The target is a DUF2147 domain-containing protein from Paracoccaceae.

Target sequence: MVFRPYLFAAVLISASVAALSAQADPIQGTWQVEPDHKGQVGQVVIRRCGESFCGRVVKVHDSTGKSVVTRSMGRDLFWGLKAKGNGRYEGGRVWVPLYDREYDAKAQLRGDRLRVLGCIGPLCDGQTWFRSR

Starting nanobody (VHH), numbered sequentially along the chain: QVQLVESGGGLVQAGGSLRLSCAASGSIFGIPRMGWYRQAPGKQRELVAAITDGGSTNYADSVKGRFTLSRDNAKNTVYLQMNSLKPEDTAVYYCNVQGWGQYWGQGTQVTVSS

Backbone model:
Amino acid sequence: MVFRPYLFAAVLISASVAALSAQADPIQGTWQVEPDHKGQVGQVVIRRCGESFCGRVVKVHDSTGKSVVTRSMGRDLFWGLKAKGNGRYEGGRVWVPLYDREYDAKAQLRGDRLRVLGCIGPLCDGQTWFRSR
Amino acid sequence: QVQLVESGGGLVQAGGSLRLSCAASGSIFGIPRMGWYRQAPGKQRELVAAITDGGSTNYADSVKGRFTLSRDNAKNTVYLQMNSLKPEDTAVYYCNVQGWGQYWGQGTQVTVSS
């Protein structure tokens, strides 16, 4: 009875694993937006949109946890953000519902915190979002 | 980024008065809401007073009639006049501003001795 060594069968599977090892960017996922002055909290899903990232409001709830419908529901808050390394994302646009205006967008990821900025030229301001789940 | 500078805290006897101020700088979108929160030892942070850029105010029940919040929109500065102070008003007082982002001051201690 002759045993055949299969020492290299795992090598062929490694090519498939290498294709799957293209890792999701850490900005992707569900993020909780800062409460507004009414205590309403949004949830934004960030996903890859072509060669960039976009963020869409998927849920809003009030201070008691009840779901509410706002004009931002189901709408992209930002789009066109591109990774620049070291947790930096630039080159996009953000719609700020409070002012009903678009600005140049930037973001800085640090662990479970995401600083999302709207900019007018070199001057920027925005929110800090917290990773959900 | 918005920066907040608080002043006016300190030690005062019961029945006395203090005036807190908070100046906001670095806002590029405007600041629709400014106000004060406080946190006493062992307690949760609570709203004291808030004012909109249109001048509408909201006060905690425990301070209504004793505290007056006002705002200078040109300076992005709020003032909290605290009269008839009580020992239970002893806390760290935090300036808060709300626009697209939310920002907090470093806190200023108010101590009311009996």

No binding measurements enter this account; every structure and every effect is predicted.

## Variant 1: F29W

The binder bearing F29W was predicted to engage the target less tightly than the baseline, which at this point was the starting design. In CDR1, F29 had lain against the target's Y99, Y103, G118, I120 and D125, with a backbone hydrogen bond to Y99. The tryptophan variant could not be placed reliably, so its contacts are unknown. The larger indole may have been too bulky for that space.

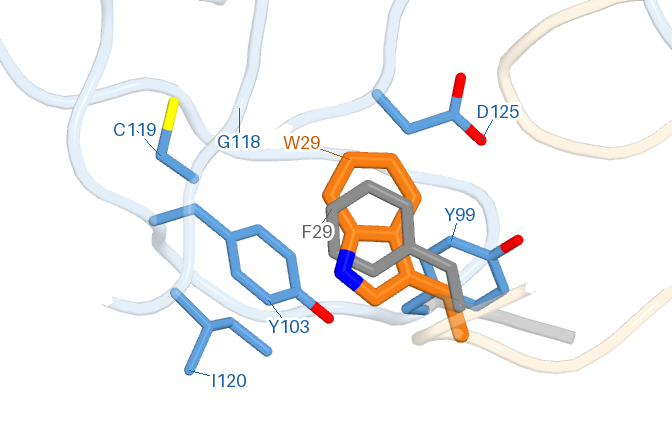
F29W beside target Y99, Y103, I120 and D125, with the old side chain gray, the new one orange and target residues blue. Each close-up shows one of several predicted models, with close polar atoms joined by dashes; a bond that most other predictions lack is treated as absent in the text.

## Variant 2: G99L

What G99L produced in the prediction was weaker binding. The binder's G99, in CDR3, had only grazed the target's L98 and Y99, and no dependable model of the complex emerged with leucine there. Light contact need not mean spare room: a branched side chain could have crowded the interface or strained the loop.

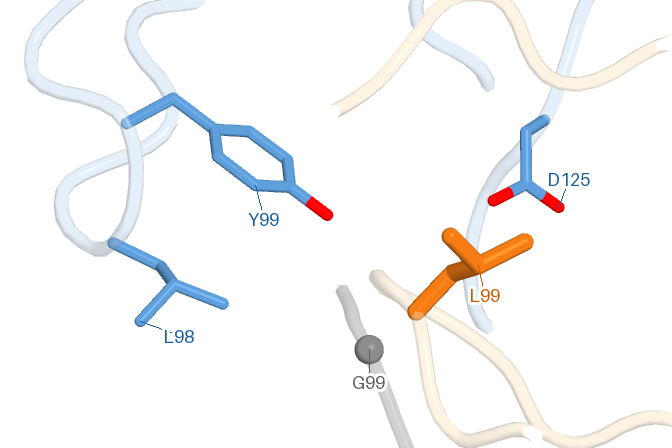
G99L with target L98, Y99 and D125.

## Variant 3: F29L

The predicted affinity conferred by F29L trailed that of the baseline. Leucine kept this CDR1 position hydrophobic but gave up the flat ring that had rested against the target's Y99 and Y103, and the binding mode became uncertain. With both leucine and tryptophan faring worse, hydrophobicity alone did not appear to be what the site favored.

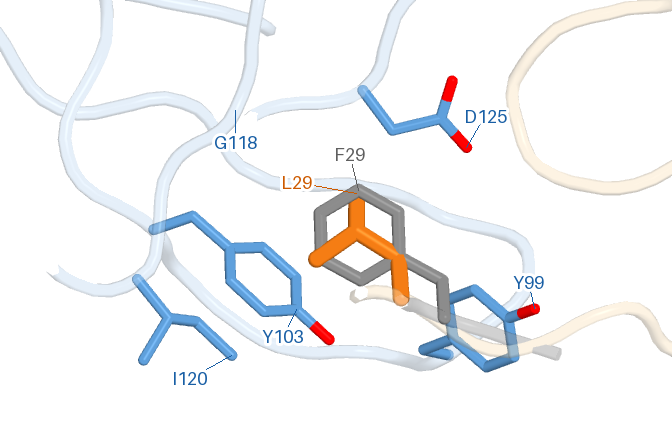
F29L among target Y99, Y103, G118, I120 and D125.

## Variant 4: I28F

The I28F change was computed to be roughly neutral for binding. I28, also in CDR1, had sat against L123, C124 and D125 on a target strand. The phenylalanine variant had no trustworthy placement, so whether the ring replaced those contacts is unclear. The extra bulk brought no evident benefit, and isoleucine stayed.

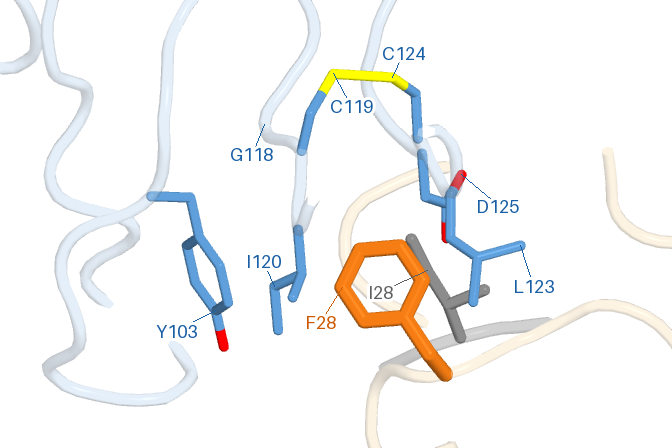
I28F near target I120, L123, C124 and D125.

## Variant 5: Y103V

The Y103V substitution reduced predicted affinity for the target. The binder's Y103, in CDR3, had hydrogen-bonded to the target's R115 and D125 while also leaning on D125. Valine is much shorter and has no polar group to make those bonds. Their loss is a plausible cause, although the variant's position on the target was unresolved.

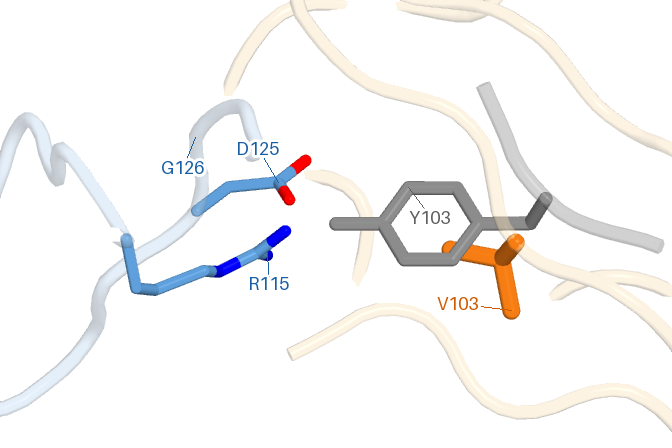
Binder swap Y103V with target R115, D125 and G126.

## Variant 6: Q98L

The binder bearing Q98L was expected to engage the target about as tightly as the baseline did. Glutamine at this CDR3 position had rested against H37 in a target loop, and leucine did the same. The contact therefore seemed not to depend on the amide, nor to profit from a more hydrophobic partner. Glutamine was retained.

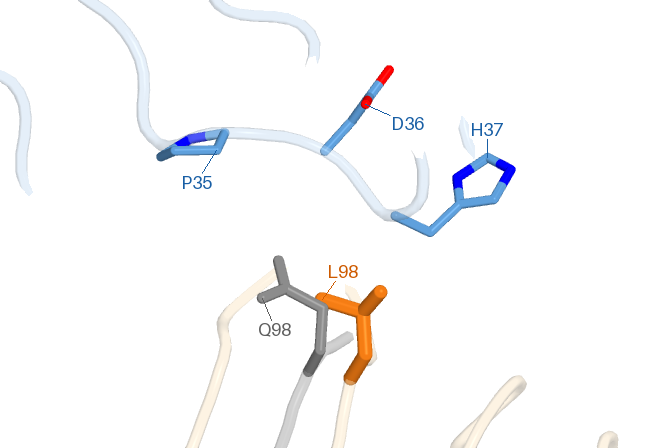
Q98L next to target P35, D36 and H37.

## Variant 7: Y103W

In the model, Y103W produced weaker binding. Tryptophan preserved an aromatic ring at this binder position but lacked the hydroxyl, which can both donate and accept hydrogen bonds and so suits the target's R115 and D125 together. An indole NH can only donate, and it points elsewhere. This remains a chemical inference, since no reliable geometry was obtained.

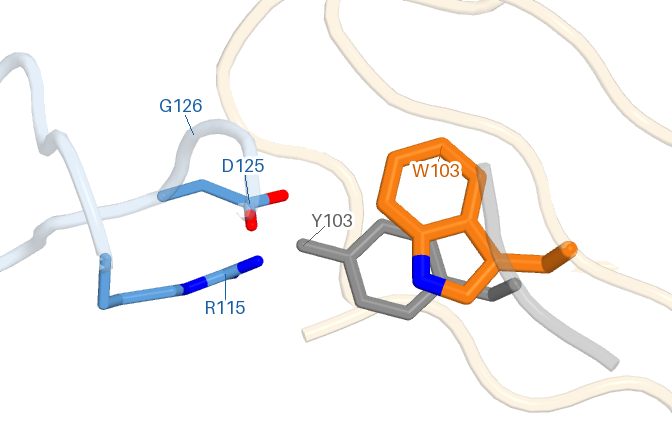
Binder swap Y103W with target R115, D125 and G126.

## Variant 8: I28P

The predicted affinity conferred by I28P far exceeded that of the baseline. Proline kept isoleucine's contacts with the target's L123, C124 and D125 and also reached I120. The effect extended beyond CDR1: the backbones of binder W100 and G101 gained hydrogen bonds to target D125, and binder V2 came against the same residue, while W100 lost touch with target G118.

Proline restricts the backbone as well as offering a compact nonpolar ring. It may have held CDR1 in a shape that let CDR3 settle around D125, something a larger side chain such as phenylalanine would not be expected to do. I28P became the baseline.

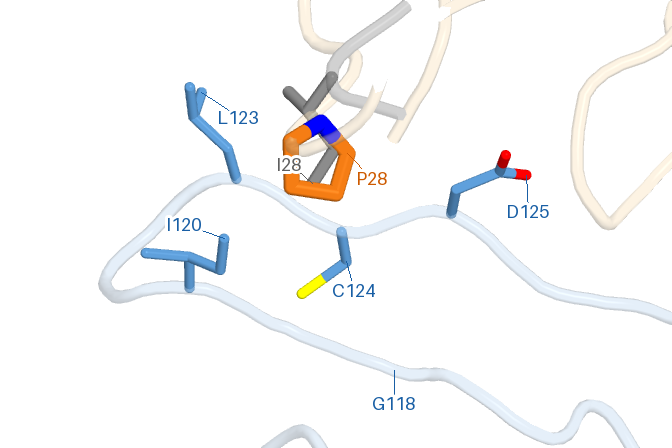
I28P against target I120, L123, C124 and D125.

## Variant 9: G99S

The G99S change was predicted to help binding. Glycine had only brushed the target's L98, Y99 and D125, whereas serine formed a hydrogen bond to D125. A small hydroxyl is a good partner for a carboxylate, and it apparently fitted where leucine had not. The swap was carried forward, making the baseline I28P/G99S.

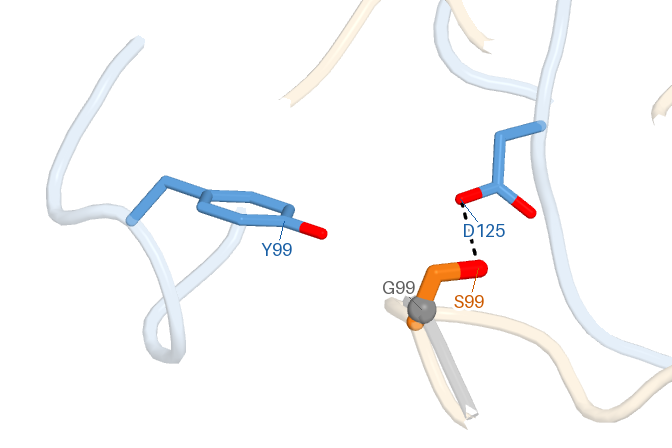
G99S with target Y99 and D125.

## Variant 10: S99F

The S99F substitution sharply reduced computed affinity for the target. It removed the hydroxyl that had bonded to target D125 and introduced a large nonpolar ring, leaving the complex without a convincing arrangement. Together with the leucine result, this suggested that binder position 99 had little room and suited a small polar group.

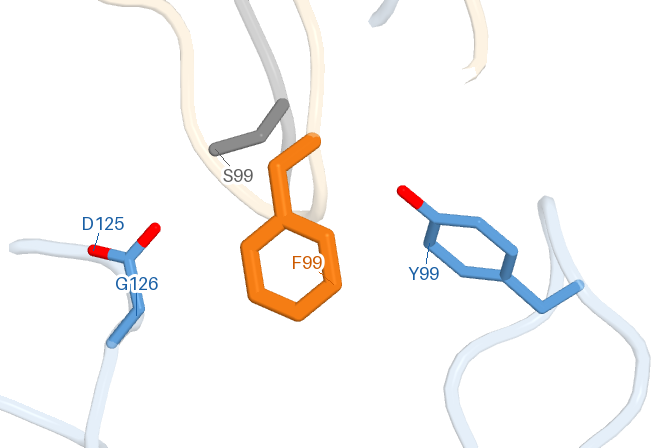
S99F beside target Y99, D125 and G126.

## Variant 11: F29S

The binder bearing F29S was modelled as engaging the target more tightly than the baseline did. Serine gave up phenylalanine's contacts with the target's G118, I120 and D125, but stayed against target Y99 and Y103 and hydrogen-bonded to the latter. The neighboring binder residue, P28, also came into contact with target Y103.

A well-placed hydroxyl and a closer approach by the proline probably outweighed the lost ring. Neither tryptophan nor leucine offered a hydroxyl or so small a side chain, though both had been tried before the proline was present. The baseline became I28P/F29S/G99S.

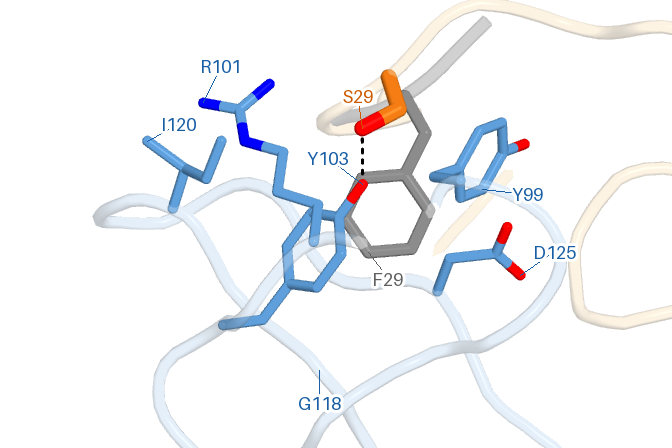
F29S among target Y99, Y103, G118, I120 and D125.

## Variant 12: W100F

What W100F produced was much weaker predicted binding. In CDR3, W100 had spanned the target's V94, V96, V116, L117, D125, G126 and Q127. Phenylalanine kept the backbone hydrogen bonds to D125 and Q127, but its ring lay toward target Y99, Y103 and G118 and no longer touched V94, V116, L117 or Q127.

Binder G101 also lost its bond to D125, and P28 parted from target Y103. New contacts from binder V2 to target D125 and from the binder's Q102 backbone to target E34 did not compensate. The full indole seemed necessary to cover the hydrophobic strand surface, and it was kept.

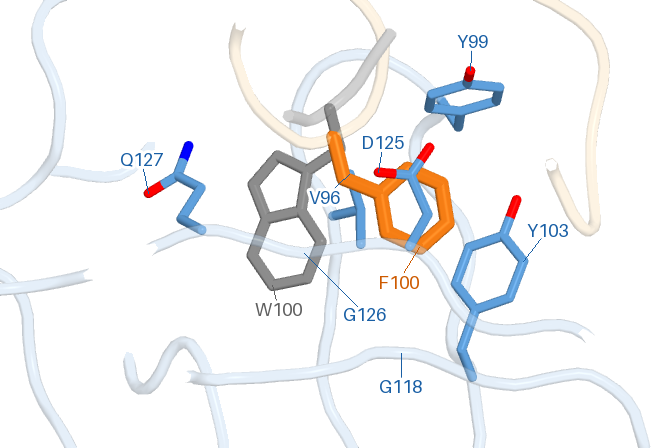
W100F with target V96, Y99, Y103, G118, D125 and Q127.

## Variant 13: P32I

The affinity expected from P32I trailed that of the baseline. P32, in CDR1, had rested on the target's helical L98 and Y99; isoleucine kept L98 but exchanged Y99 for H37. The binder's W100 gained a backbone hydrogen bond to target Y99, yet binder Y103 lost its bond to target R115, and framework residue Q1 left target L117. These distant changes suggest that the proline had helped set how the whole binder sat.

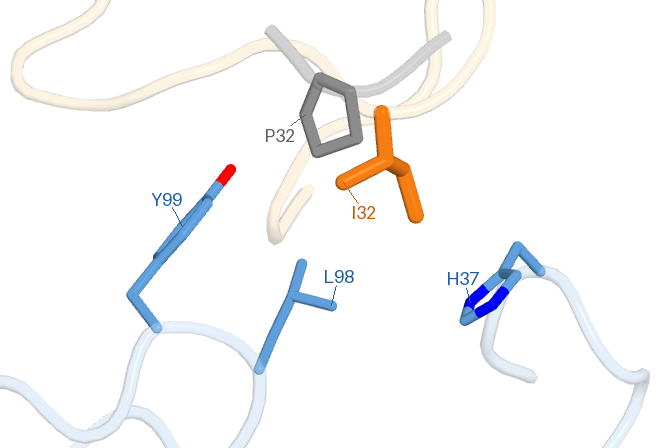
P32I with target H37, L98 and Y99.

## Variant 14: Y103K

The Y103K change hurt predicted binding. By now the binder's tyrosine was hydrogen-bonded to the target's G126 backbone as well as to R115 and D125. Lysine made only glancing contact with R115 and formed no salt bridge to D125, perhaps because the arginine's like charge discouraged it. Binder V2 gained contact with D125, but G101 lost its bond there and Q98 left target H37. Like valine and tryptophan, lysine apparently could not reproduce the tyrosine's bridging role.

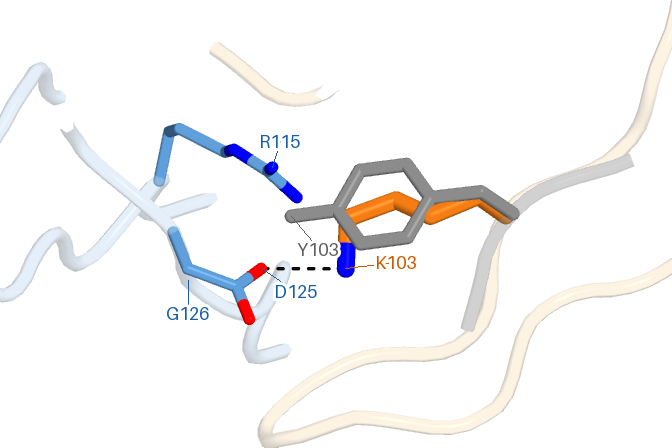
Binder swap Y103K with target R115, D125 and G126.

## Variant 15: S29T

The S29T substitution lowered modelled affinity for the target. Threonine still touched both target tyrosines, but its hydrogen bond went to Y99 instead of Y103. Binder P28 lost contact with target Y103, and P32 with target L98. The added methyl probably nudged CDR1 out of its close fit, so serine remained.

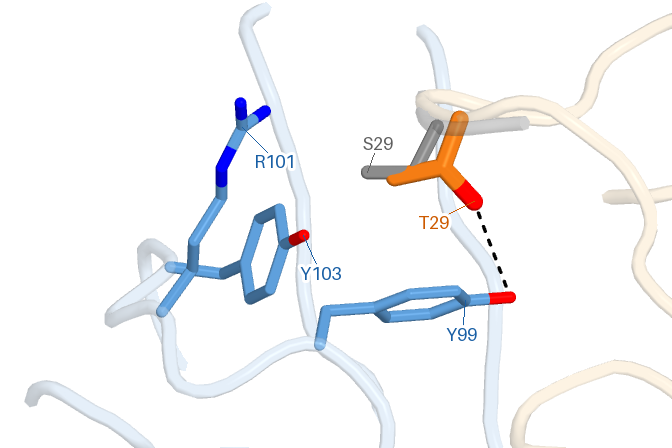
S29T near target Y99, R101 and Y103.

## What the target wants

The best design overall was I28P/F29S/G99S, which had a confidently modelled interface and was predicted to bind far better than the starting nanobody.

Final sequence: QVQLVESGGGLVQAGGSLRLSCAASGSPSGIPRMGWYRQAPGKQRELVAAITDGGSTNYADSVKGRFTLSRDNAKNTVYLQMNSLKPEDTAVYYCNVQSWGQYWGQGTQVTVSS

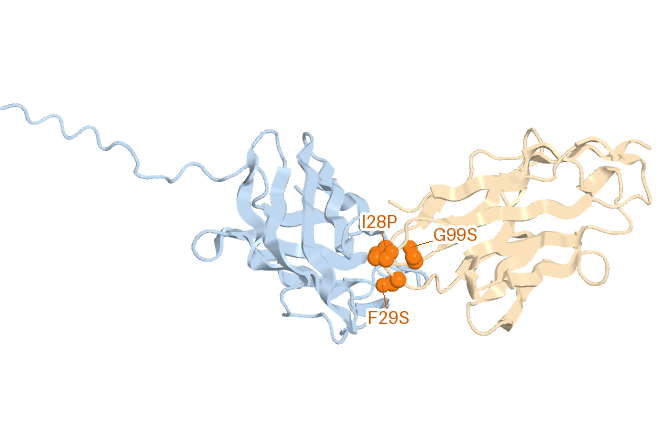
The final complex, with the target pale blue, the binder pale orange and the side chains that differ from the start shown as orange spheres.

The predictions favor a CDR3 that surrounds target D125 with hydrogen bonds, from the binder's S99 and Y103 side chains and its W100 and G101 backbones. They call for tryptophan at binder position 100 to cover the target's V94, V96, V116 and L117, and for tyrosine at binder position 103 to link R115, D125 and G126. Binder position 98, against target H37, accepted glutamine or leucine about equally.

In CDR1, the predictions favor compact residues: proline at 28 against target I120 and L123, serine at 29 bonding to target Y103, and proline at 32 on target L98 and Y99. They argue against bulky hydrophobic residues at binder positions 29 and 99, even an extra methyl on S29, a smaller ring at 100, and giving up either P32 or the binder's Y103.